Our target was enterobactin synthase component D from Pseudoalteromonas, a relative of the enzymes that prime carrier proteins for siderophore synthesis. The site spanned helices, strands and loops, mixing charged side chains with aromatic and aliphatic ones.

The target sequence was: MSLTPVELFTPQLPFVSHSSAFRVAAYQDSDFARYTQPLPDKLSRAVAKRKAEYLAGRHCASQALKTLGRPHTIIASADSRAPIWPDGIQGTITHTQELAMAMVSDDPLVLGLGIDLERKMSDKQEQELQKQILAKEERTAFEQLSQEQASPLTLIFSAKESIFKALYPVVQRFFGFEAACLNDFSHNQLHFTLTETLHETLPQGTQISVYYQLNDELVLTECCLRADL

We began with this helical, 81-residue minibinder: MLEELEKFLEELEDMDEDDVLDFVYEFPDDNPDEDSVVIIIRKYANRFRDIDGYSPDSSDFKEFMIKLVKSLIEALKEEEE

A model of the two together, with the target as the first chain:
């Protein structure tokens, strides 16, 4: 399996990123050695798709860290399922079946990063998934976004994924899509309000903004949790 | 789809919490990517694979996935009415 660098989007966050294309159908276990990544024991019996996506994500992280001045960093996943970033680094990984992306920061004010790549939902999926993704208070903002964007639910879904990843280092527990409510947007940002207290430093009513971009097939969203004041 | 989700829920409830992530991740392999239920299940499975710097508790993930699948089953039953 070849991991081919691609430029899908220019990220709007001022952090280092790397994106690669890959093919699950071309995956072989020897690809881990080819790209100097350890195959974790917990993945030894996983299906090719899971191994290929893990490798692609770790490769993107390693390339982004190299650009950041941290070559030879292995992003471990011991008994945990999450990446283990080096001291002073925040990072985030996302992937589809064929694309992986990582973003990393050494900014000491960054408490968490989240990025998300999504394939645009079909029109049918955009109708069917609303109840699972939207909080009840989001309907007005969703309808307004629908007038401006072709894939409004895909954008909100991806943004909520980026929020989850960015907040998780602080929150350290699972929370669903209803925990963030879209209330406003601009040409390149979605603005959310937390509907519940997720942590003592993230109370109900906290405002969170997410950058978004689209092309014909894909959505990219980007979220950064900063230590402000 | 309803019958498949009900079987999926039964297996999920009986499963060791440490196996749940792989089990949930493989569910979409038998379904097209365009199925709305498949997309939701896949995305929640990927959250725990892609989360930076932290490993969520496996029992919390199992509990959430059971609640999610039950919610999807209820939604499908309402559409049939």
């Amino acid at each position: 399996m070849s991991l081919t660098p691609v430029e899908l989007f220019t990220p709007q966050l001022p952090f280092v990123s790397h994106s690669s294309a890959f093919r699950v159908a071309a995956y072989q276990d020897s690809d881990f050695a080819r790209y100097t990544q350890p195959l974790p024991d917990k993945l030894s019996r996983a299906v090719a798709k899971r191994k290929a996506e893990y490798l692609a994500g770790r490769h993107c992280a390693s390339q982004a860290l190299k650009t950041l001045g941290r070559p030879h960093t292995i992003i471990a996943s011991a008994d945990s399922r999450a990446p283990i970033w080096p001291d002073g680094i925040q990072g985030t990984i996302t992937h589809t079946q064929e694309l992986a992306m990582a973003m990393v920061s050494d900014d000491p004010l960054v408490l968490g990063l989240g990025i998300d790549l999504e394939r645009k939902m079909s029109d049918k999926q955009e109708q069917e998934l609303q109840k699972q993704i939207l909080a009840k208070e989001e309907r007005t903002a969703f309808e307004q976004l629908s007038q401006e964007q072709a894939s409004p639910l895909t954008l909100i879904f991806s943004a909520k994924e980026s929020i989850f990843k960015a907040l998780y280092p602080v929150v350290q527990r699972f929370f669903g899509f209803e925990a963030a409510c879209l209330n406003d947007f601009s040409h390149n940002q979605l603005h959310f309000t937390l509907t519940e207290t997720l942590h003592e430093t993230l109370p109900q009513g906290t405002q969170i903004s997410v950058y978004y971009q689209l092309n014909d097939e894909l959505v990219l969203t980007e979220c950064c949790l900063r230590a402000d004041l | 789809m309803l019958e498949e989700l009900e079987k999926f829920l039964e297996e999920l409830e009986d499963m060791d919490e440490d196996d749940v992530l792989d089990f949930v991740y493989e569910f979409p392999d038998d379904n097209p990517d365009e199925d709305s239920v498949v997309i939701i299940i896949r995305k929640y499975a990927n959250r725990f694979r892609d989360i930076d710097g932290y490993s969520p508790d496996s029992s919390d993930f199992k509990e959430f996935m059971i609640k999610l699948v039950k919610s999807l089953i209820e939604a499908l039953k309402e559409e049939e009415e």

The structures and binding outcomes were all predictions, with no measurements behind them. Each variant was built on the best design so far, the reference, and compared with it.

When glycine 53 to proline was introduced into the starting design, predicted binding was weakened. This binder loop residue had only grazed the target's Ala82 and Pro83, and the variant could not be placed reliably. Proline restricts the backbone, which may have mattered here.

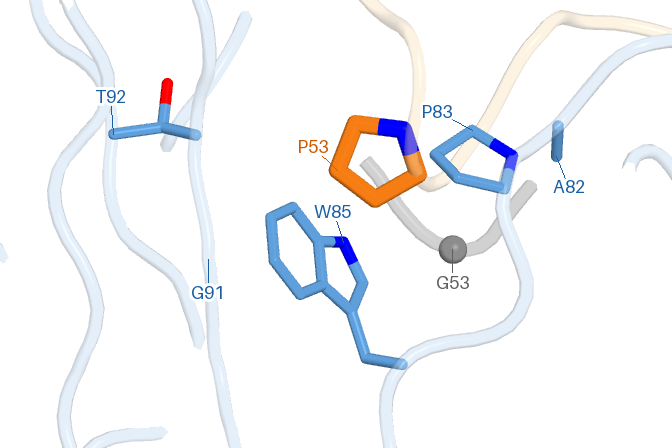
Glycine 53 to proline near the target's Ala82, Pro83 and Trp85, with the old residue gray, the new one orange and target residues blue. The close-ups each come from a single predicted structure, whose polar contacts are dashed; some don't hold up in repeat predictions, and the text doesn't count them.

With arginine 47 to lysine, aspartate 52 to leucine and phenylalanine 64 to histidine, the binder was predicted to bind far less readily. Its Arg47, in the third helix, had paired with the target's Glu161, rested against Phe164 and hydrogen-bonded to the Phe175 backbone. The binder's Phe64 had met the target's Phe174, while its Asp52 hardly reached the target. No dependable complex emerged, and the blame could not be divided.

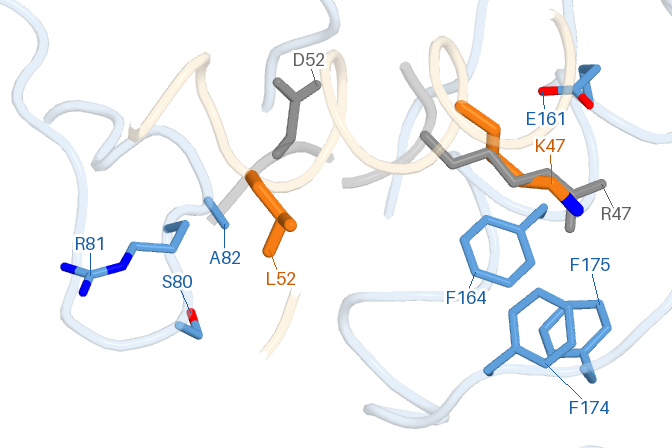
Arginine 47 to lysine and aspartate 52 to leucine, with the target's Arg81, Glu161, Phe164 and Phe175.

If the binder underwent arginine 47 to lysine, arginine 49 to glutamate and glycine 53 to proline, its complex was expected to form much less readily. The swap at 49 reversed a charge that had paired with the target's Glu53, but with no trustworthy placement, its share was unknown.

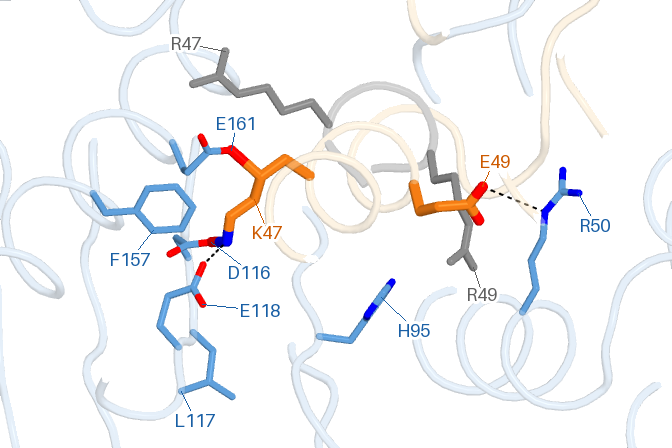
Arginine 47 to lysine and arginine 49 to glutamate, with the target's Arg50, Glu118 and Glu161.

Computed binding after arginine 47 to lysine alone was worse than that of the reference, and the binding mode became uncertain. Lysine kept the charge, so charge was apparently not enough. Arginine's longer reach and flat guanidinium group probably suited a spot offering both a carboxylate and an aromatic ring.

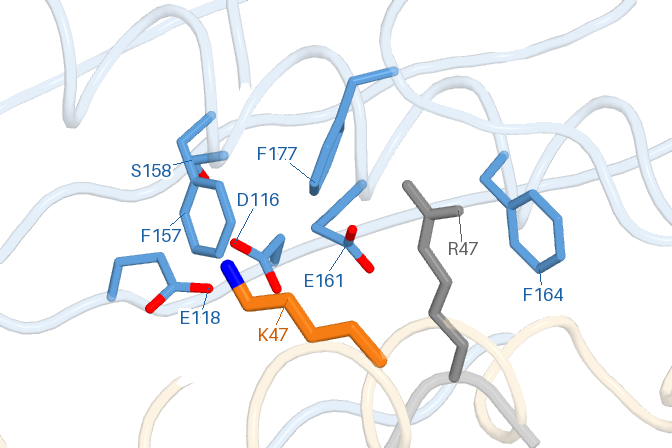
Arginine 47 to lysine, laid onto the earlier pose, near the target's Glu161 and Phe164.

Introducing aspartate 33 to glutamate weakened predicted binding. This binder loop residue had merely brushed the target's Gln97 and Gln125, yet lengthening it left no convincing complex. The contacts did not explain why.

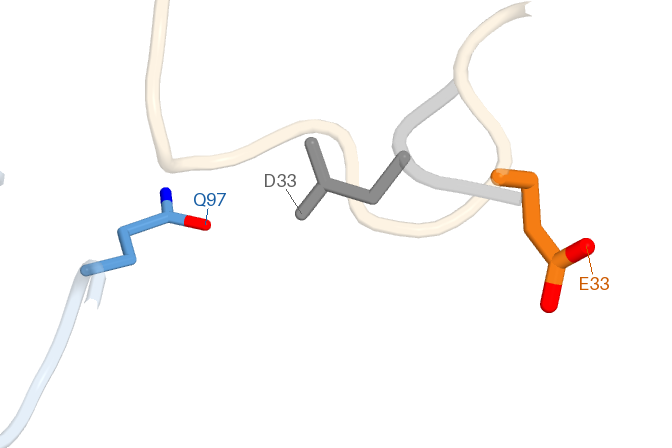
Aspartate 33 to glutamate, laid onto the earlier pose, beside the target's Gln97.

Carrying glycine 53 to threonine, the binder was expected to bind far less readily, and it found no clear position on the target. Glycine had made little contact, so perhaps a branched side chain suited the loop's shape poorly.

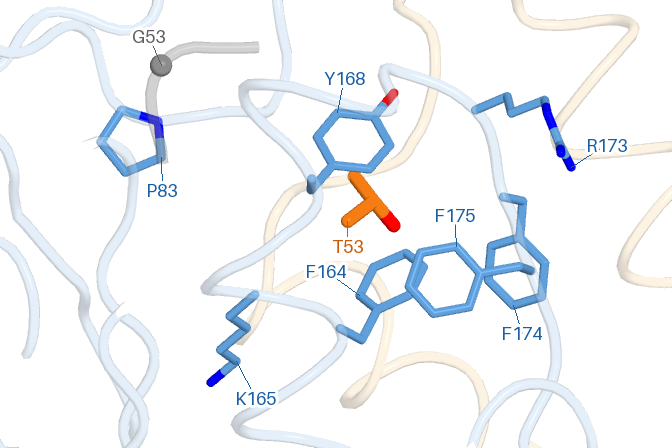
Glycine 53 to threonine, laid onto the earlier pose, with the target's Pro83, Lys165 and Tyr168.

After aspartate 29 to glutamate, isoleucine 39 to tryptophan and glycine 53 to proline, the modelled complex formed more readily. In the third helix, Ile39 had touched only the target's Gln125, whereas tryptophan also covered Met121, Leu129 and Phe157, a greasy patch well suited to a broad ring. The binder shifted, its Pro53 settled against the target's Ile84, and position 29 gave up a salt bridge to the target's Lys49. Proline alone had hurt, so its effect seemed to depend on its company. All three swaps entered the reference.

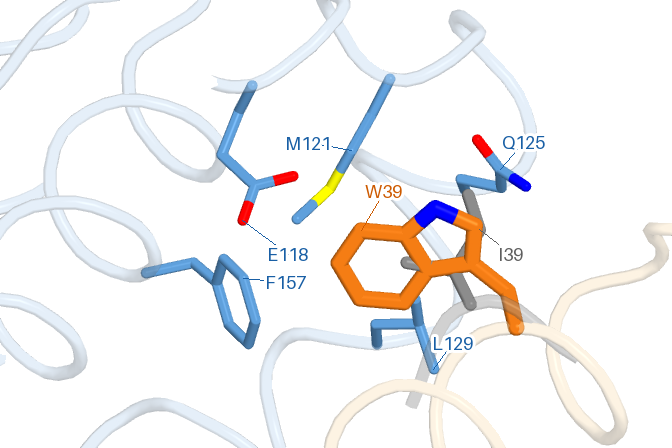
Isoleucine 39 to tryptophan among the target's Met121, Gln125, Leu129 and Phe157.

Predicted binding after alanine 75 to tyrosine fell below that of the new reference. Neither side chain, in the binder's fourth helix, made lasting contact with the target. The binder's Ile40 did lose touch with the target's Leu129, suggesting an indirect cost of the added bulk.

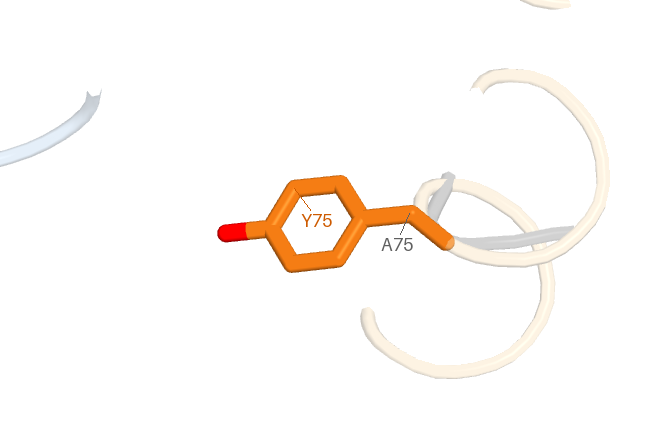
Alanine 75 to tyrosine, with the old binder laid onto the new pose and no target residue close enough to draw.

When arginine 47 to lysine, aspartate 50 to glutamate and phenylalanine 64 to histidine were introduced, computed binding was greatly weakened. Lysine still paired with the target's Glu161 but lacked the hydrogen bond to Phe175. The binder's Glu50 kept the salt bridge to the target's Lys165 and reached the strand from Ile93 to His95, though it also approached the like-charged Asp116. Histidine held the target's Phe174 but lost Gly176, and the binder moved. Of these swaps, only lysine had been shown to hurt alone.

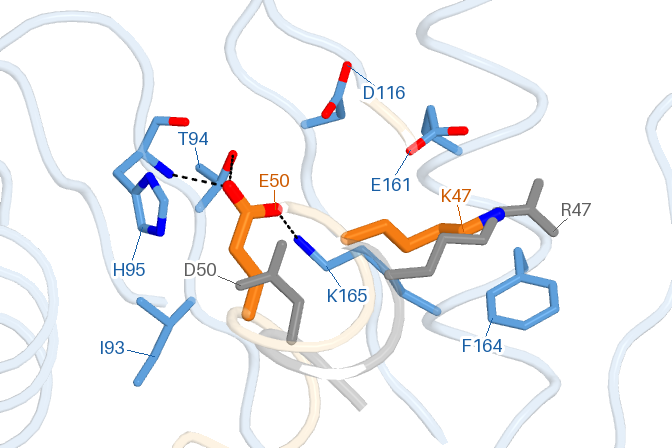
Arginine 47 to lysine and aspartate 50 to glutamate, with the target's His95, Asp116, Glu161 and Lys165.

Given arginine 47 to lysine, aspartate 50 to glutamate and isoleucine 51 to leucine, the binder was predicted to bind much less readily. Its Glu50 hydrogen-bonded to the target's Thr94 and His95, and its Leu51 added the target's Lys165 to isoleucine's neighbours, Phe164 and Tyr168. But lysine again missed the Phe175 backbone, and the shifted binder lost hydrogen bonds to the target's Gln125 and Gln132. New contacts were no guarantee of a better design.

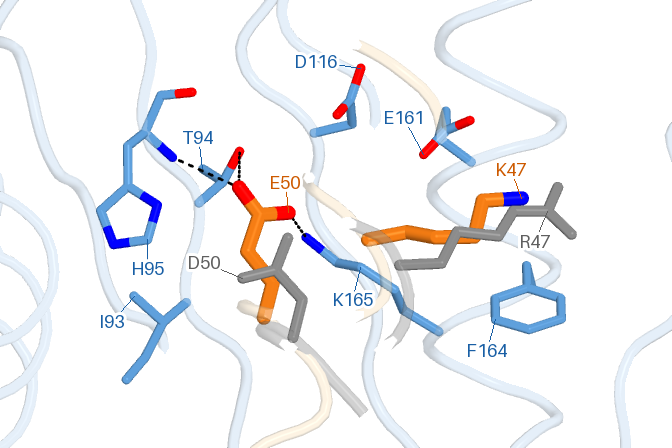
Aspartate 50 to glutamate and arginine 47 to lysine, with the target's Thr94, His95, Glu161 and Phe164.

Once the binder underwent leucine 72 to serine, its complex was expected to form far less readily. Leucine, in the fourth helix, had leaned on the target's Gln132, and the variant had no reliable docking position. A small polar side chain probably could not supply that surface, and may also have loosened the binder's own fold.

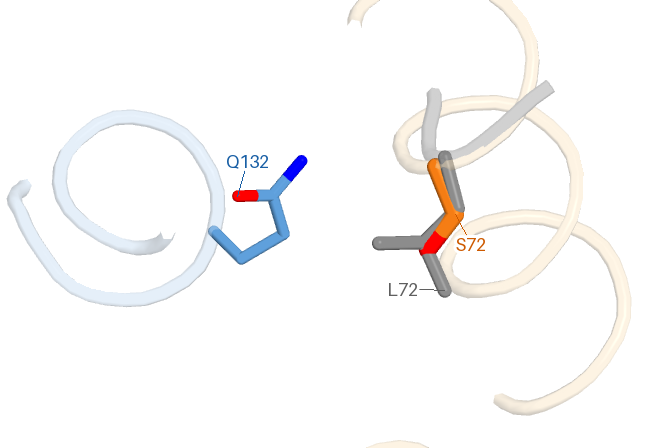
Leucine 72 to serine, laid onto the earlier pose, beside the target's Gln132.

Modelled binding after aspartate 50 to glutamate, isoleucine 51 to leucine and serine 58 to proline was better than that of the reference. The longer acid at 50 hydrogen-bonded to the target's His95 backbone while still pairing with Lys165, and leucine nestled among the target's Phe164, Lys165, Tyr168 and Phe174. Position 58 had no persistent contact before or after. As the binder resettled, its Asp52 paired with the target's Lys42 and Arg58, and its Pro53 made a backbone hydrogen bond with the target's Ile84. The swaps at 50 and 51 had fared badly alongside Lys47, which cast further suspicion on lysine, although Pro58 also differed. All three were carried forward.

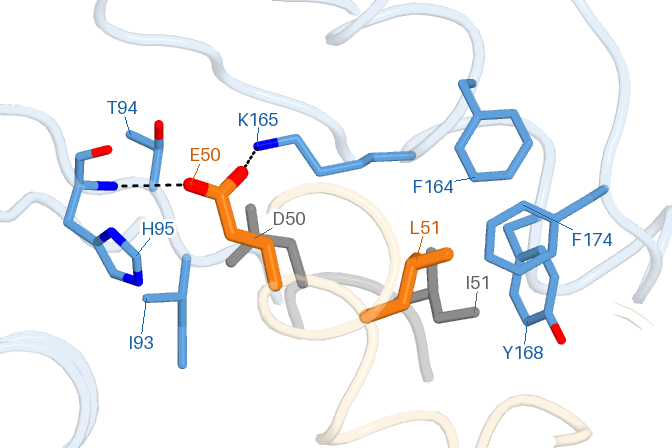
Aspartate 50 to glutamate and isoleucine 51 to leucine, with the target's His95, Phe164, Lys165 and Tyr168.

Introducing aspartate 22 to tyrosine, aspartate 52 to phenylalanine and tyrosine 54 to tryptophan sharply weakened predicted binding. Losing the acids removed salt bridges to the target's Arg50, Lys42 and Arg58. The binder's Tyr54 had lain against the target's Trp85, Tyr168 and Pro169, hydrogen-bonding to Gln90 and the Gly91 backbone. Tryptophan, larger and without the hydroxyl, ended up by the target's Ser77 and Ala78 instead. The binder had shifted, and the new rings' contacts apparently did not compensate.

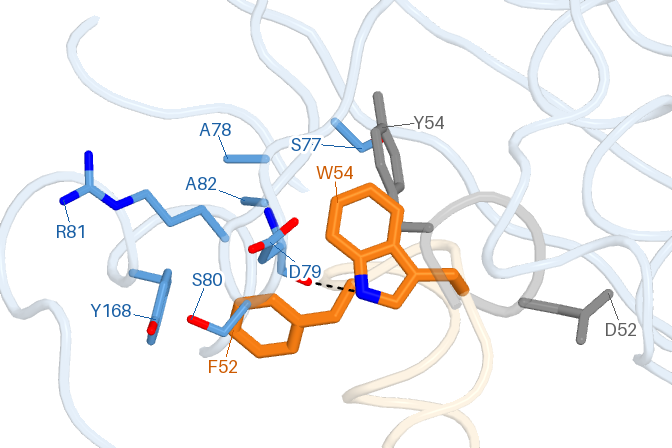
Tyrosine 54 to tryptophan and aspartate 52 to phenylalanine, with the old binder laid onto the new pose, near the target's Ser77, Ala78, Arg81 and Tyr168.

With glutamate 26 to glutamine, arginine 47 to alanine and proline 56 to arginine, the binder was computed to bind far less readily. Position 26 stayed marginal, and position 56 still met the target's Tyr168. Alanine, however, was too short to keep arginine's hold on the target's Glu161, Phe164, Phe174 and Phe175, making it the likeliest cause.

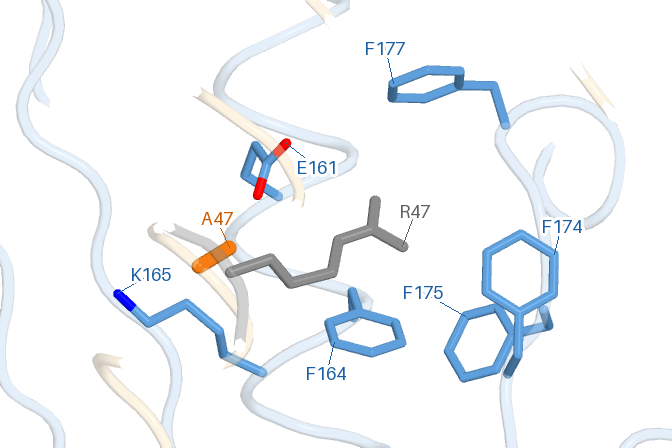
Arginine 47 to alanine, facing the target's Glu161, Phe164 and Phe175.

After tyrosine 25 to serine, serine 36 to lysine and aspartate 52 to valine, the complex was expected to form about as readily as before. Position 25 lost its hydrogen bond to the target's Glu53, position 36 moved from the target's Leu129 to Gln132, and valine traded the salt bridges at 52 for contact with the target's Ser77 and Ala78. Either the lost bonds mattered little or the changes offset one another. The reference stayed.

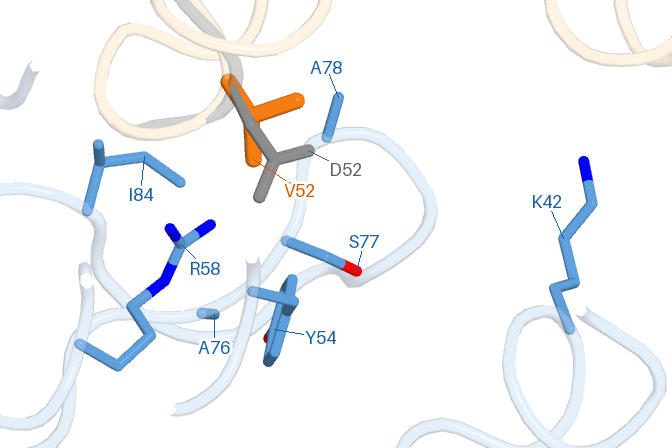
Aspartate 52 to valine, with the target's Lys42, Arg58, Ser77 and Ala78.

Predicted binding after arginine 49 to glutamate was better than that of the reference. Arginine had paired with the target's Glu53 and hydrogen-bonded to His95, while glutamate paired with the target's Arg50. An acid plausibly suited this largely basic corner, though the same swap had fared poorly beside Lys47 in an earlier background. The binder's Arg47 lost its hydrogen bond to the target's Phe175, so that bond alone could not explain arginine's value. This swap was kept.

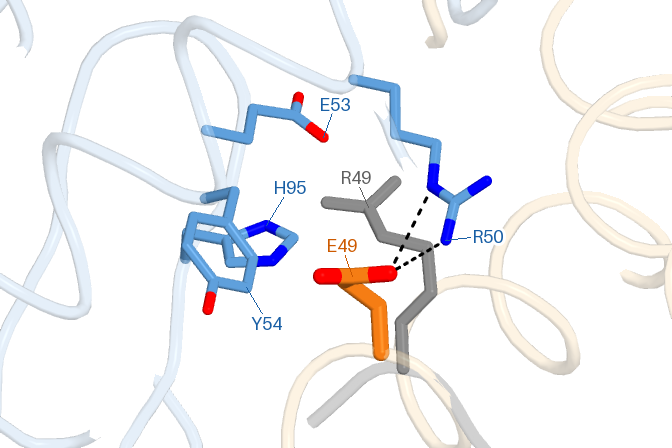
Arginine 49 to glutamate, with the target's Arg50, Glu53 and His95.

That variant was the best overall, with a confidently modelled interface and far better predicted binding than the start. It carried Glu29, Trp39, Glu49, Glu50, Leu51, Pro53 and Pro58.

Its sequence was: MLEELEKFLEELEDMDEDDVLDFVYEFPEDNPDEDSVVWIIRKYANRFEELDPYSPDPSDFKEFMIKLVKSLIEALKEEEE

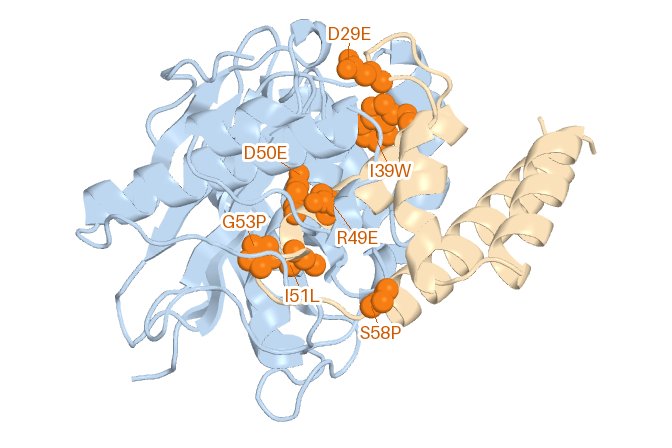
The final complex, with the target pale blue, the binder pale orange and side chains that differ from the start as orange spheres.

So what did this target want? The predictions favored a third helix with arginine at 47, against the target's Glu161 and Phe164, and glutamate at 49, facing its Arg50. They also favored leucine at 72, beside the target's Gln132. Single swaps supported each of these.

Other preferences came only in groups: a broad aromatic at 39 over the target's Met121, Leu129 and Phe157, a long acid at 50 reaching its His95 and Lys165, and leucine at 51 against its Phe164 and Tyr168. The best design also kept tyrosine at 54 by the target's Trp85 and Gln90, and phenylalanine at 64 by its Phe174. Proline at 53 appeared in an improvement only with other swaps, while positions 25, 36 and 52 tolerated one joint change.

The predictions argued against lysine or alanine at 47, serine at 72, threonine at 53, and installing large rings at 22, 52 and 54 together. They also disfavored glutamate at 33 and tyrosine at 75, so even positions with little target contact were not free to change.